# Fitting a helical minibinder to a WGR domain

The starting design is an 83-residue helical minibinder that sits against the β-strands and a neighboring loop of a WGR domain-containing protein from Burkholderiaceae.

Target sequence: MIAVPPIDLKQGHVARWESTTRFYELRLFRDFFGSPVALRSWGQKDGTRIRTLQTILEADHECAPLFRLVIKRMRGRPYTLCKIC

Starting design: NLAGLGFADQFIYILKKNGGFSPRDRSLLIDMFKSLSKKDRARYKKKMRSFIDSPKQRELLKDFSEEQREQFKEVMREIIKAN

The predicted pose of the binder on its target:
Amino acid sequence: MIAVPPIDLKQGHVARWESTTRFYELRLFRDFFGSPVALRSWGQKDGTRIRTLQTILEADHECAPLFRLVIKRMRGRPYTLCKIC
Amino acid sequence: NLAGLGFADQFIYILKKNGGFSPRDRSLLIDMFKSLSKKDRARYKKKMRSFIDSPKQRELLKDFSEEQREQFKEVMREIIKAN
């Protein structure tokens, strides 16, 4: 079971999953306006066909549940967790 | 658009890179804003309005000229008005 690190939006967080040719990445950070933001990116590891999805959270305490949800969803996919910090 | 940056941080990136906001820059920011959910658009409108009126904006934009800071706010007002 992969644990979510303690949330620190000043440093931000990254979780990255990879297959042979593709990646899925979650970034969690505080944006310029002070909002907690989740930025999900996926596509080919060579940098082509990259897509992103930004979600602005209402409050900092929503970060850990979102992080856990993404980790749970990625466990059901043919990807390997390569980075979590 | 600008890889790896959320909507809010695009403003700073463009201002640092270009020194201001061209018509193309403004169109890009408007298009990015429209691609956000209704809930997220409403939240960012509130954040931008609060930022424009805040006395803390000078500190947050201290590395930019007064002209650049005013253009930054003008673009925010444009996005708020259009949406």
């Amino acid at each position: 079971m992969i644990a979510v690190p303690p949330i620190d939006l000043k440093q931000g967080h990254v979780a990255r999953w990879e297959s042979t040719t593709r990646f899925y990445e979650l970034r969690l950070f505080r944006d310029f306006f002070g909002s907690p933001v989740a930025l999900r990116s996926w596509g080919q590891k060579d940098g082509t066909r990259i897509r992103t999805l930004q979600t602005i959270l209402e409050a900092d305490h929503e970060c850990a549940p979102l992080f856990r949800l993404v980790i749970k969803r990625m466990r059901g996919r043919p990807y390997t967790l390569c980075k979590i910090c | 658009n600008l890889a790896g940056l959320g909507f809010a941080d695009q403003f700073i990136y463009i201002l640092k890179k270009n020194g201001g906001f061209s018509p193309r820059d403004r169109s890009l920011l408007i298009d990015m804003f429209k691609s956000l959910s209704k809930k997220d658009r409403a939240r960012y409108k509130k954040k931008m309005r609060s930022f424009i009126d805040s006395p803390k904006q000078r500190e947050l934009l201290k590395d930019f000229s007064e002209e650049q800071r005013e253009q930054f706010k003008e673009v925010m007002r444009e996005i708020i008005k259009a949406n």

Side chains from binder helices 1, 3 and 5 gather around the target's loop residues Phe32 and Phe33. Helix 3 also runs past target Gln54, Ile56 and Glu58, making hydrogen bonds and salt bridges. All structures here are predictions, and each change in binding is a computational model's assessment of them, with nothing measured.

Each variant is built on the best design so far and compared with it. Mutations always refer to the binder.

## The strand edge and the binder's N-terminal region

Q: Arg43, on binder helix 3, forms a salt bridge with target Glu58 and hydrogen-bonds to the backbone of Ile56 and Leu57. What does Arg43Lys do?

A: The mutation is computed to be favorable and is kept. Lysine retains the salt bridge and the Ile56 bond but gives up Leu57, while binder Asp40 gains a backbone hydrogen bond to Ile56. A slimmer positive side chain may let the helix settle better.

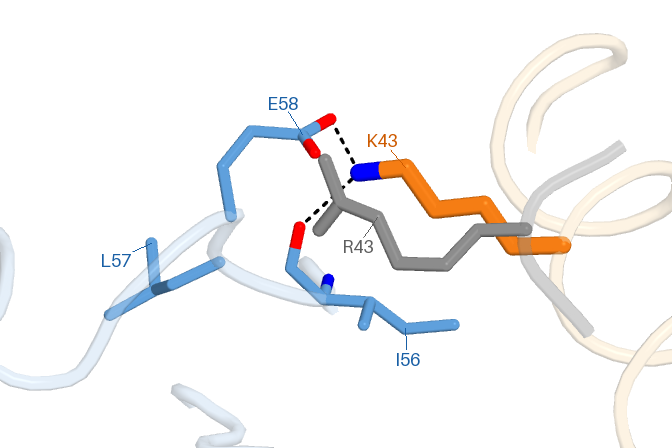
Arg43Lys beside target Ile56, Leu57 and Glu58, with the old side chain gray, the new one orange and target residues blue. Throughout, dashed lines are the polar contacts of just the one model drawn; the description keeps to bonds found in a majority of the models.

Q: Gly6, in the binder's opening loop, grazes target Phe29, Leu39 and Gln54. How does Gly6Glu fare?

A: It is computed to be strongly unfavorable. The model cannot place this binder reliably. Glutamate may crowd a largely hydrophobic spot, or the loop may need glycine's backbone freedom.

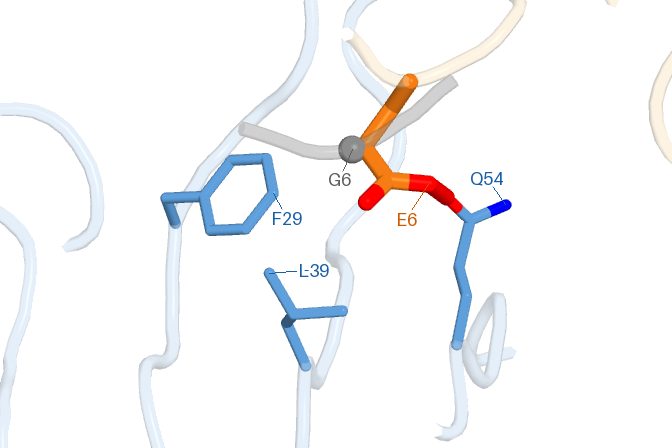
Gly6Glu with target Phe29, Leu39 and Gln54.

Q: Binder Ala3 has no lasting contact, while Asp9 on helix 1 lies against target Asp31 and hydrogen-bonds to the Phe32 backbone. What about Ala3Tyr/Asp9Asn?

A: The pair is computed to be favorable, and both mutations carry forward. Tyr3 brushes target Leu39, Ser41, Ile50 and Thr52, and Asn9 keeps aspartate's contacts. Added surface and less repulsion from Asp31 are both plausible, but their shares cannot be separated.

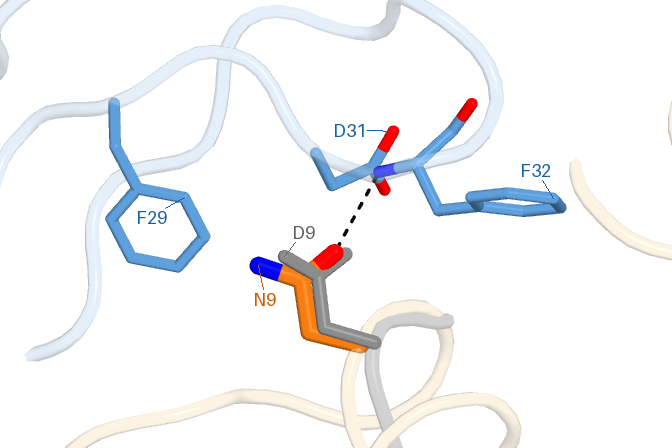
Asp9Asn with target Phe29, Asp31 and Phe32.

Q: Binder Phe7 bonds through its backbone to target Gln54, and Asn9 contacts target Asp31 and Phe32. What happens with Phe7Tyr/Asn9Asp?

A: This variant is computed to be unfavorable. Tyr7 keeps the backbone bond, but Asp9 only skims target Phe29 and Phe32, and binder Leu36 leaves Gln54. Some hydrophobic contacts appear elsewhere. The restored negative charge near Asp31 is a suspect, as is the added hydroxyl.

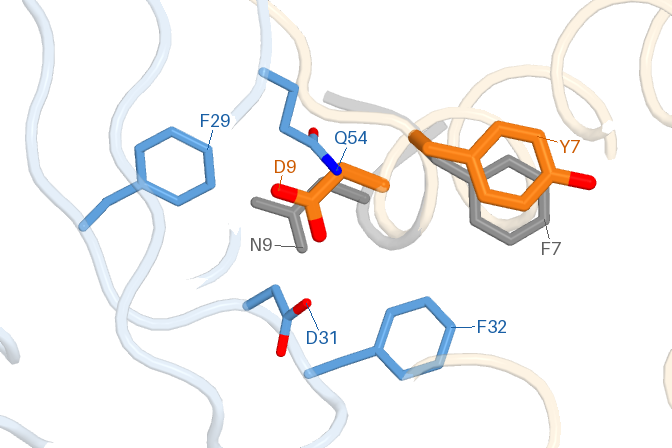
Asn9Asp and Phe7Tyr with target Phe29, Asp31, Phe32 and Gln54.

## Helices 1 and 3 against the target's strands and loop

Q: Binder Tyr3 lightly touches the target around Ile50, and Asp40 on helix 3 rests on target Ile56 and bonds to its backbone. How does Tyr3Glu/Asp40Gln compare?

A: The computed effect is strongly unfavorable. Glu3 contacts target Ile50, and Gln40 keeps the Ile56 bond while reaching Thr55. These contacts do not explain the drop, though a charge beside hydrophobic Ile50 could be costly.

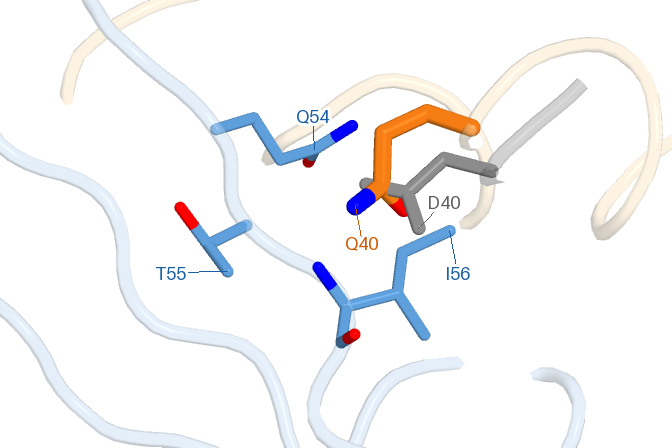
Asp40Gln with target Gln54, Thr55 and Ile56.

Q: Binder Tyr44, on helix 3, hydrogen-bonds to target Asp31 and Gln54 and leans on Phe33 and Ile56, while Phe7's backbone also binds Gln54. What does Phe7Leu/Tyr44Leu do?

A: It is computed to be unfavorable. Leu7 preserves the backbone bond, but Leu44 touches only target Phe33. Losing tyrosine's reach and hydroxyl is the likely cost, although position 7 may contribute.

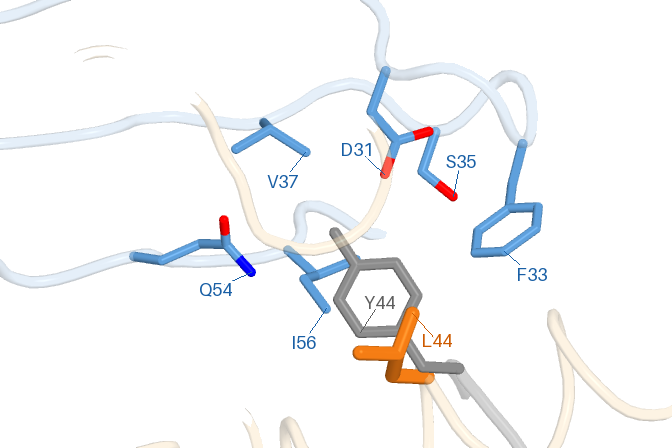
Tyr44Leu with target Asp31, Phe33, Gln54 and Ile56.

Q: On binder helix 1, Asn9 bonds to the backbone of target Phe32, and Ile12 nestles against that residue. What comes of Asn9Gln/Ile12Glu?

A: Together they are computed to be strongly unfavorable, and no dependable binding arrangement emerges. Burying a carboxylate against phenylalanine is probably expensive, and the longer Gln9 may also fit poorly.

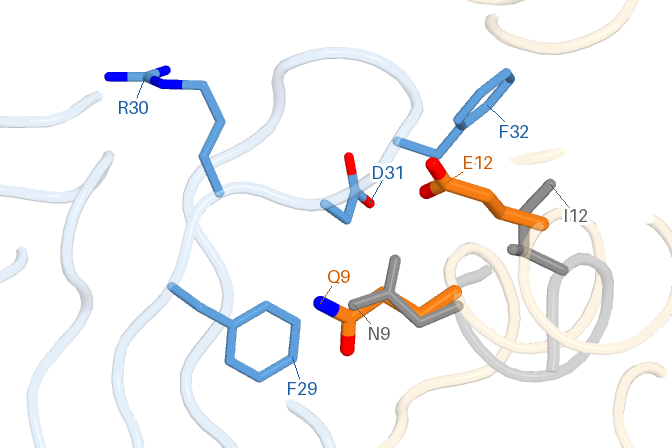
Asn9Gln and Ile12Glu with target Phe29, Arg30, Asp31 and Phe32.

Q: Binder Lys43 engages target Glu58 and Ile56, and Lys47, a turn along the helix, lies against target Phe33. How does Lys43Gln/Lys47Arg fare?

A: The combination is computed to be unfavorable. Gln43 still touches Ile56 but loses the salt bridge and backbone bond. Arg47 trades Phe33 for a hydrogen bond to target Ser35, apparently too little compensation.

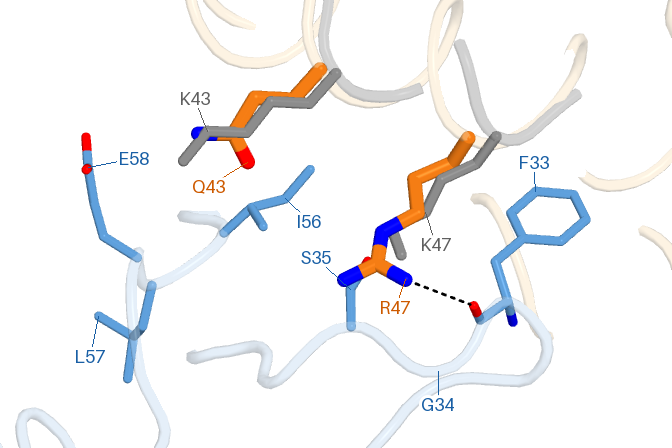
Lys43Gln and Lys47Arg with target Phe33, Ser35, Ile56 and Glu58.

Q: Ala8, on binder helix 1, tucks against target Asp31 and Phe33. What is the effect of Ala8Ser?

A: Serine is computed to be unfavorable here. It adds a hydrogen bond to Asp31, and binder Lys47 gains one to target Ser35, but binder Lys39 loses its salt bridge to Glu58. The new bonds may not repay that loss and the cost of stripping water from a hydroxyl.

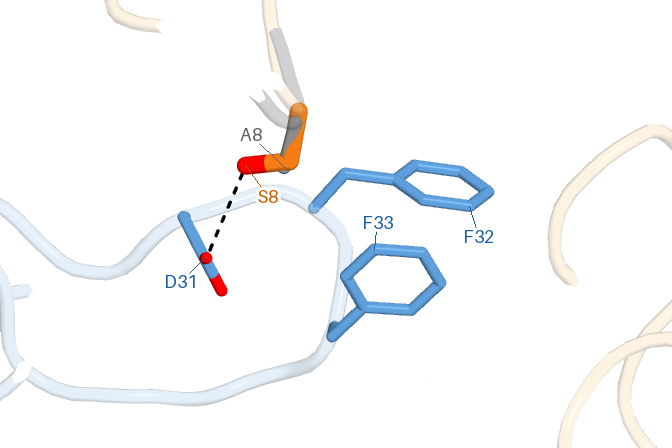
Ala8Ser with target Asp31, Phe32 and Phe33.

Q: Binder Asp40 touches target Ile56 and hydrogen-bonds to its backbone. What about Asp40Phe?

A: The swap is computed to be strongly unfavorable. The ring contacts Ile56 but cannot make the hydrogen bond, and binder Leu36 and Tyr44 both lose their links to target Gln54. Its bulk probably disturbs the fit along this strand.

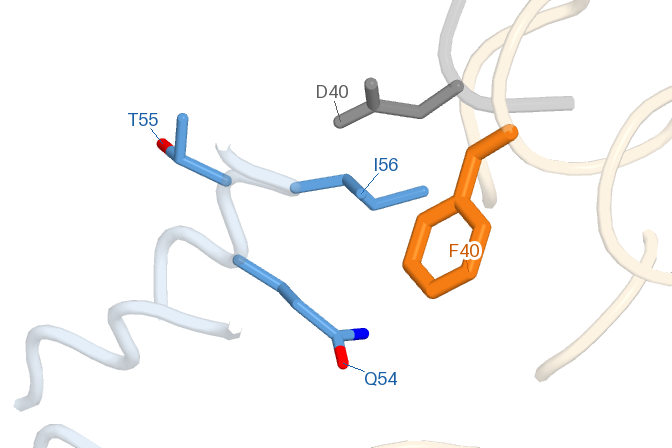
Asp40Phe with target Gln54, Thr55 and Ile56.

Q: Binder Tyr3 skims the target near Ser41, while Lys43 holds target Ile56 and Glu58. How does Tyr3Glu/Lys43Arg turn out?

A: This pairing is computed to be unfavorable. Glu3 finds no lasting partner, and Arg43 keeps the salt bridge and the Ile56 backbone bond. Arginine already trailed lysine in a direct comparison, so glutamate need not be the whole cause.

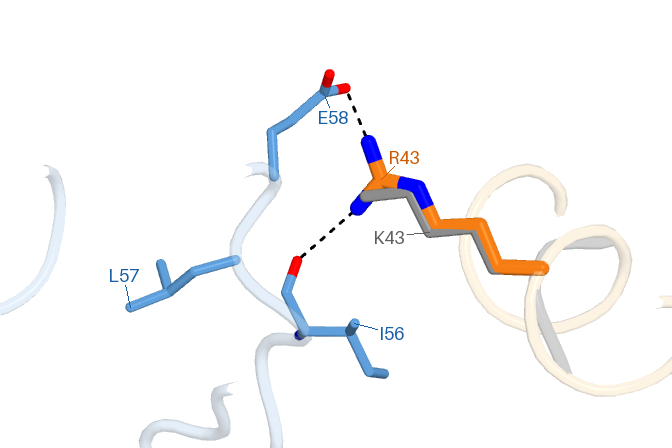
Lys43Arg with target Ile56, Leu57 and Glu58.

## Around target Phe32 and along helix 3

Q: Leu60, on binder helix 4, rests against target Phe32. What does Leu60Lys do?

A: The change is computed to be favorable and joins the best design so far. Lysine keeps the contact and adds a hydrogen bond to the Phe32 backbone, while binder Tyr3 settles onto target Ser41. Lysine's carbon chain probably stands in for leucine, leaving its amine to reach a carbonyl.

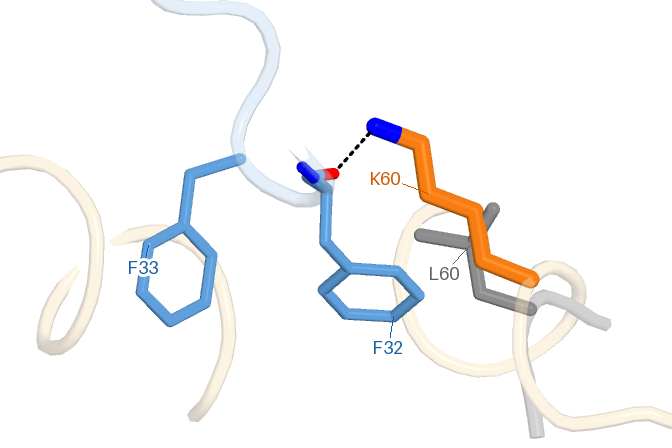
Leu60Lys with target Phe32 and Phe33.

Q: Binder loop residue Leu5 brushes target Phe29 and Leu39, and Tyr44 hydrogen-bonds to target Asp31 and Gln54. How does Leu5Val/Tyr44Phe compare?

A: It is computed to be strongly unfavorable. Val5 makes the same faint contacts, while Phe44 stays against the target but loses both hydrogen bonds. Binder Asp40 also loses its Ile56 bond, and Tyr3 leaves Ser41. The missing hydroxyl is the likeliest cause, though it is not tested alone.

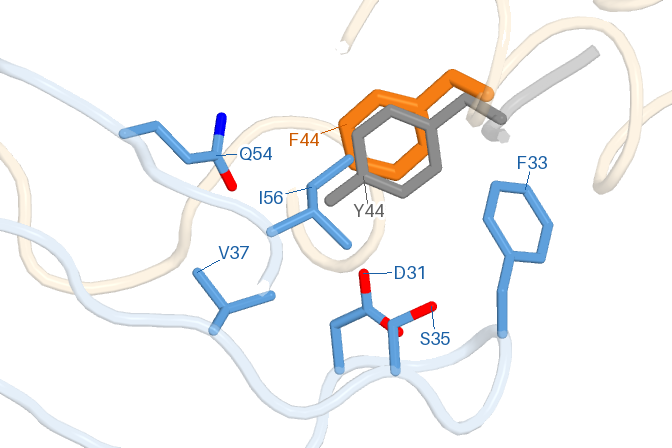
Tyr44Phe with target Asp31, Phe33, Gln54 and Ile56.

Q: Binder Ile12 contacts target Phe32, and Lys43 lies along target Ile56 while pairing with Glu58. What happens with Ile12Leu/Lys43Met?

A: The result is computed to be strongly unfavorable. Leu12 still meets Phe32 and Met43 still meets Ile56, but the salt bridge disappears, along with binder Asp40's hydrogen bond. As with glutamine, losing the charge at 43 probably matters.

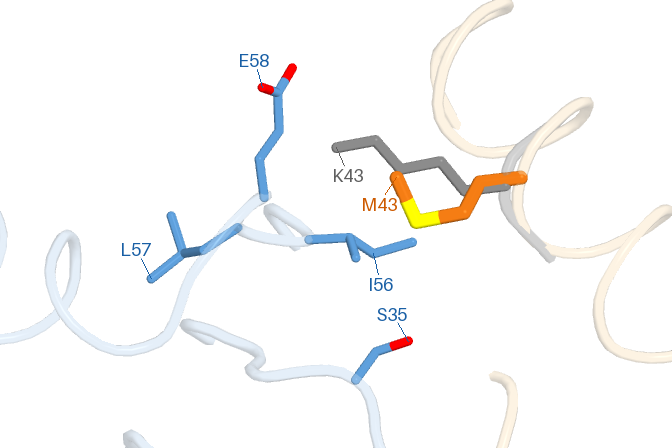
Lys43Met with target Ser35, Ile56, Leu57 and Glu58.

Q: On binder helix 3, Lys39 forms a salt bridge with target Glu58, and Asp40 bonds to the Ile56 backbone. What about Lys39His/Asp40Ile?

A: These mutations are computed to be unfavorable. His39 has no consistent contact, and Ile40 touches Ile56 without a hydrogen bond. Hydrophobic contact seems a poor substitute for the lost polar links.

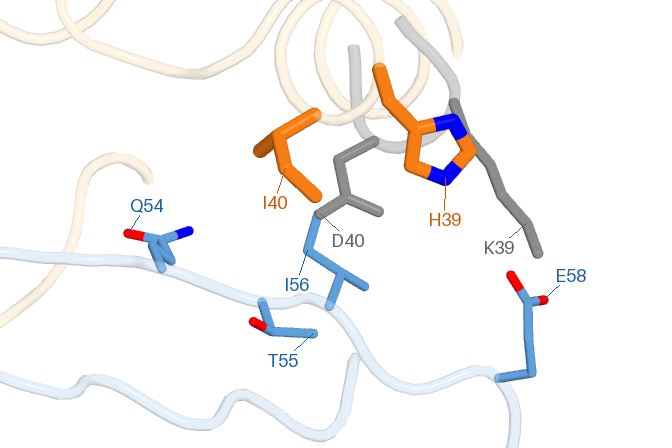
Asp40Ile and Lys39His with target Gln54, Thr55, Ile56 and Glu58.

Q: Binder Ile12 on helix 1 and Phe51 on helix 3 both press against target Phe32. How does Ile12Val/Phe51Met fare?

A: The variant is computed to be favorable, and both mutations stay. Val12 keeps its contact, and Met51 reaches target Phe32 and Phe33. Binder Phe7 now meets Phe33 too, and Tyr3 gains a backbone hydrogen bond to target Ser41. A smaller residue paired with a flexible one may seat the target loop better.

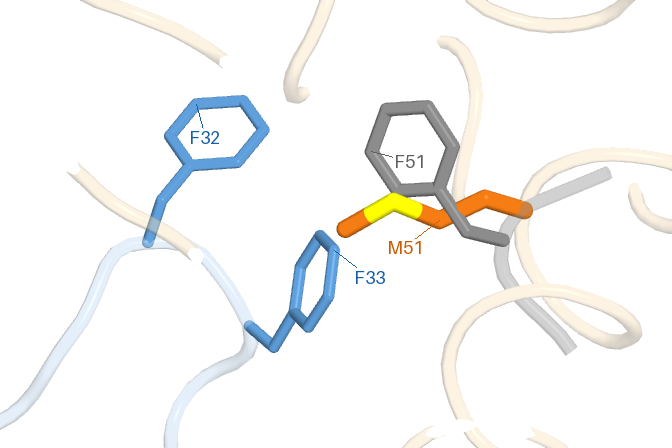
Phe51Met with target Phe32 and Phe33.

## The flanks of the interface

Q: Binder Lys39 pairs with target Glu58, while Asp40 bonds to the Ile56 backbone. What does Lys39Arg/Asp40Asn do?

A: Though chemically conservative, it is computed to be strongly unfavorable. Arg39 keeps the salt bridge, but Asn40 bonds to the target's Gln54 backbone instead. Binder Tyr3, Leu36 and Lys47 each lose an interaction, suggesting a shift across the interface.

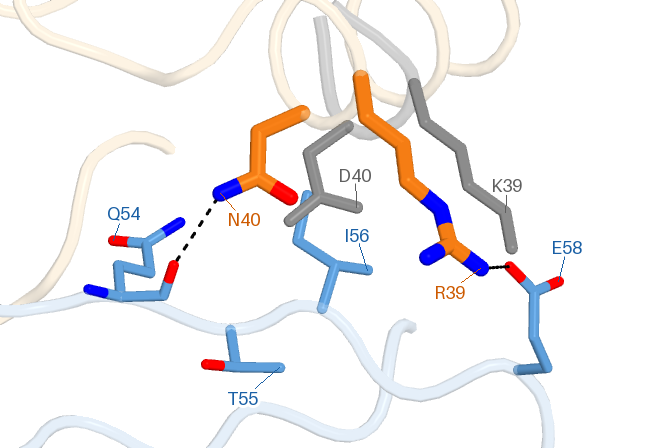
Asp40Asn and Lys39Arg with target Gln54, Thr55, Ile56 and Glu58.

Q: Binder Tyr3 now lies against target Phe23, Ser41 and Ile50, and Phe7 touches target Phe33 and bonds to Gln54. What comes of Tyr3Glu/Phe7Gly?

A: The pair is computed to be strongly unfavorable, leaving the binder's placement uncertain. Removing both rings sacrifices hydrophobic surface, and glycine may also loosen helix 1.

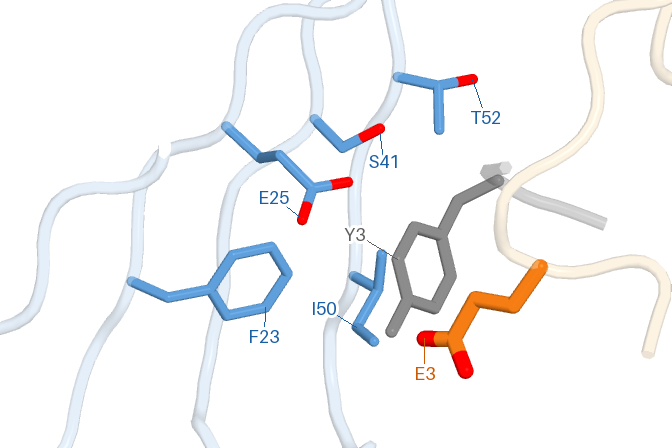
Tyr3Glu with target Phe23, Glu25, Ser41, Ile50 and Thr52.

Q: Binder Asn9 contacts target Asp31 and Phe32, and binder loop residue Leu36 rests on target Gln54. How does Asn9Asp/Leu36Ala turn out?

A: The computed outcome is strongly unfavorable. Asp9 keeps asparagine's contacts, but Ala36 falls short of Gln54, and binder Lys47 loses its hydrogen bond to the target's Phe33 backbone. Lost packing and repulsion from Asp31 could both contribute.

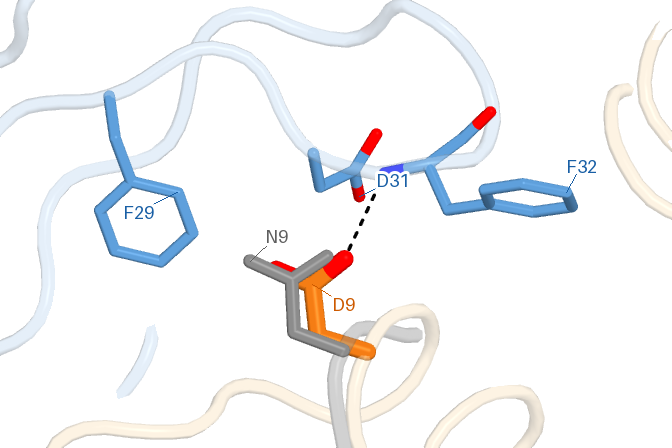
Asn9Asp with target Phe29, Asp31 and Phe32.

## What this target wants from a binder

The best design overall carries Ala3Tyr/Asp9Asn/Ile12Val/Arg43Lys/Phe51Met/Leu60Lys. It is computed to be far more favorable than the start, with a confidently predicted interface.

Final design: NLYGLGFANQFVYILKKNGGFSPRDRSLLIDMFKSLSKKDRAKYKKKMRSMIDSPKQREKLKDFSEEQREQFKEVMREIIKAN

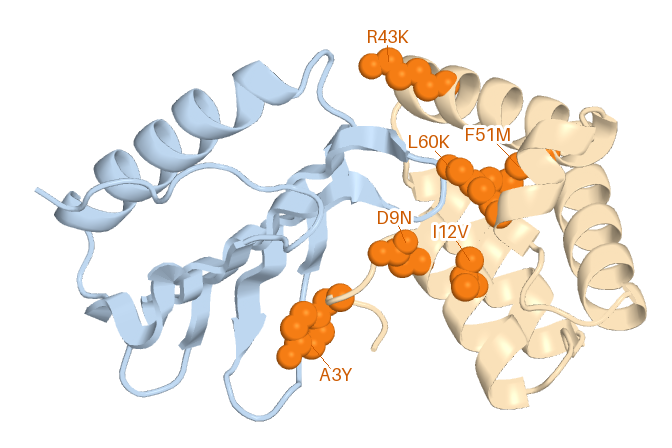
The whole final complex, with the target pale blue, the binder pale orange and side chains that differ from the start as orange spheres.

The predictions favor a hydrophobic cradle for target Phe32 and Phe33, built from binder Phe7, Ala8, Val12, Met48, Met51, Leu61 and Phe72. Around its rim, they favor side chains that reach the loop's backbone: binder Asn9, Lys47 and Lys60.

Along the target strand, they favor binder Tyr44 bridging Asp31 and Gln54, Leu36 against Gln54, Asp40 at the Ile56 backbone, and lysines at 39 and 43 facing Glu58. Binder Tyr3 extends the interface toward target Phe23, Ser41 and Ile50. Many of these preferences rest on paired mutations, so individual contributions remain uncertain.

The predictions argue against acidic residues at binder positions 3, 6, 9 and 12, serine at 8, replacing Asp40, removing the charge at 43, or dropping Tyr44's hydroxyl.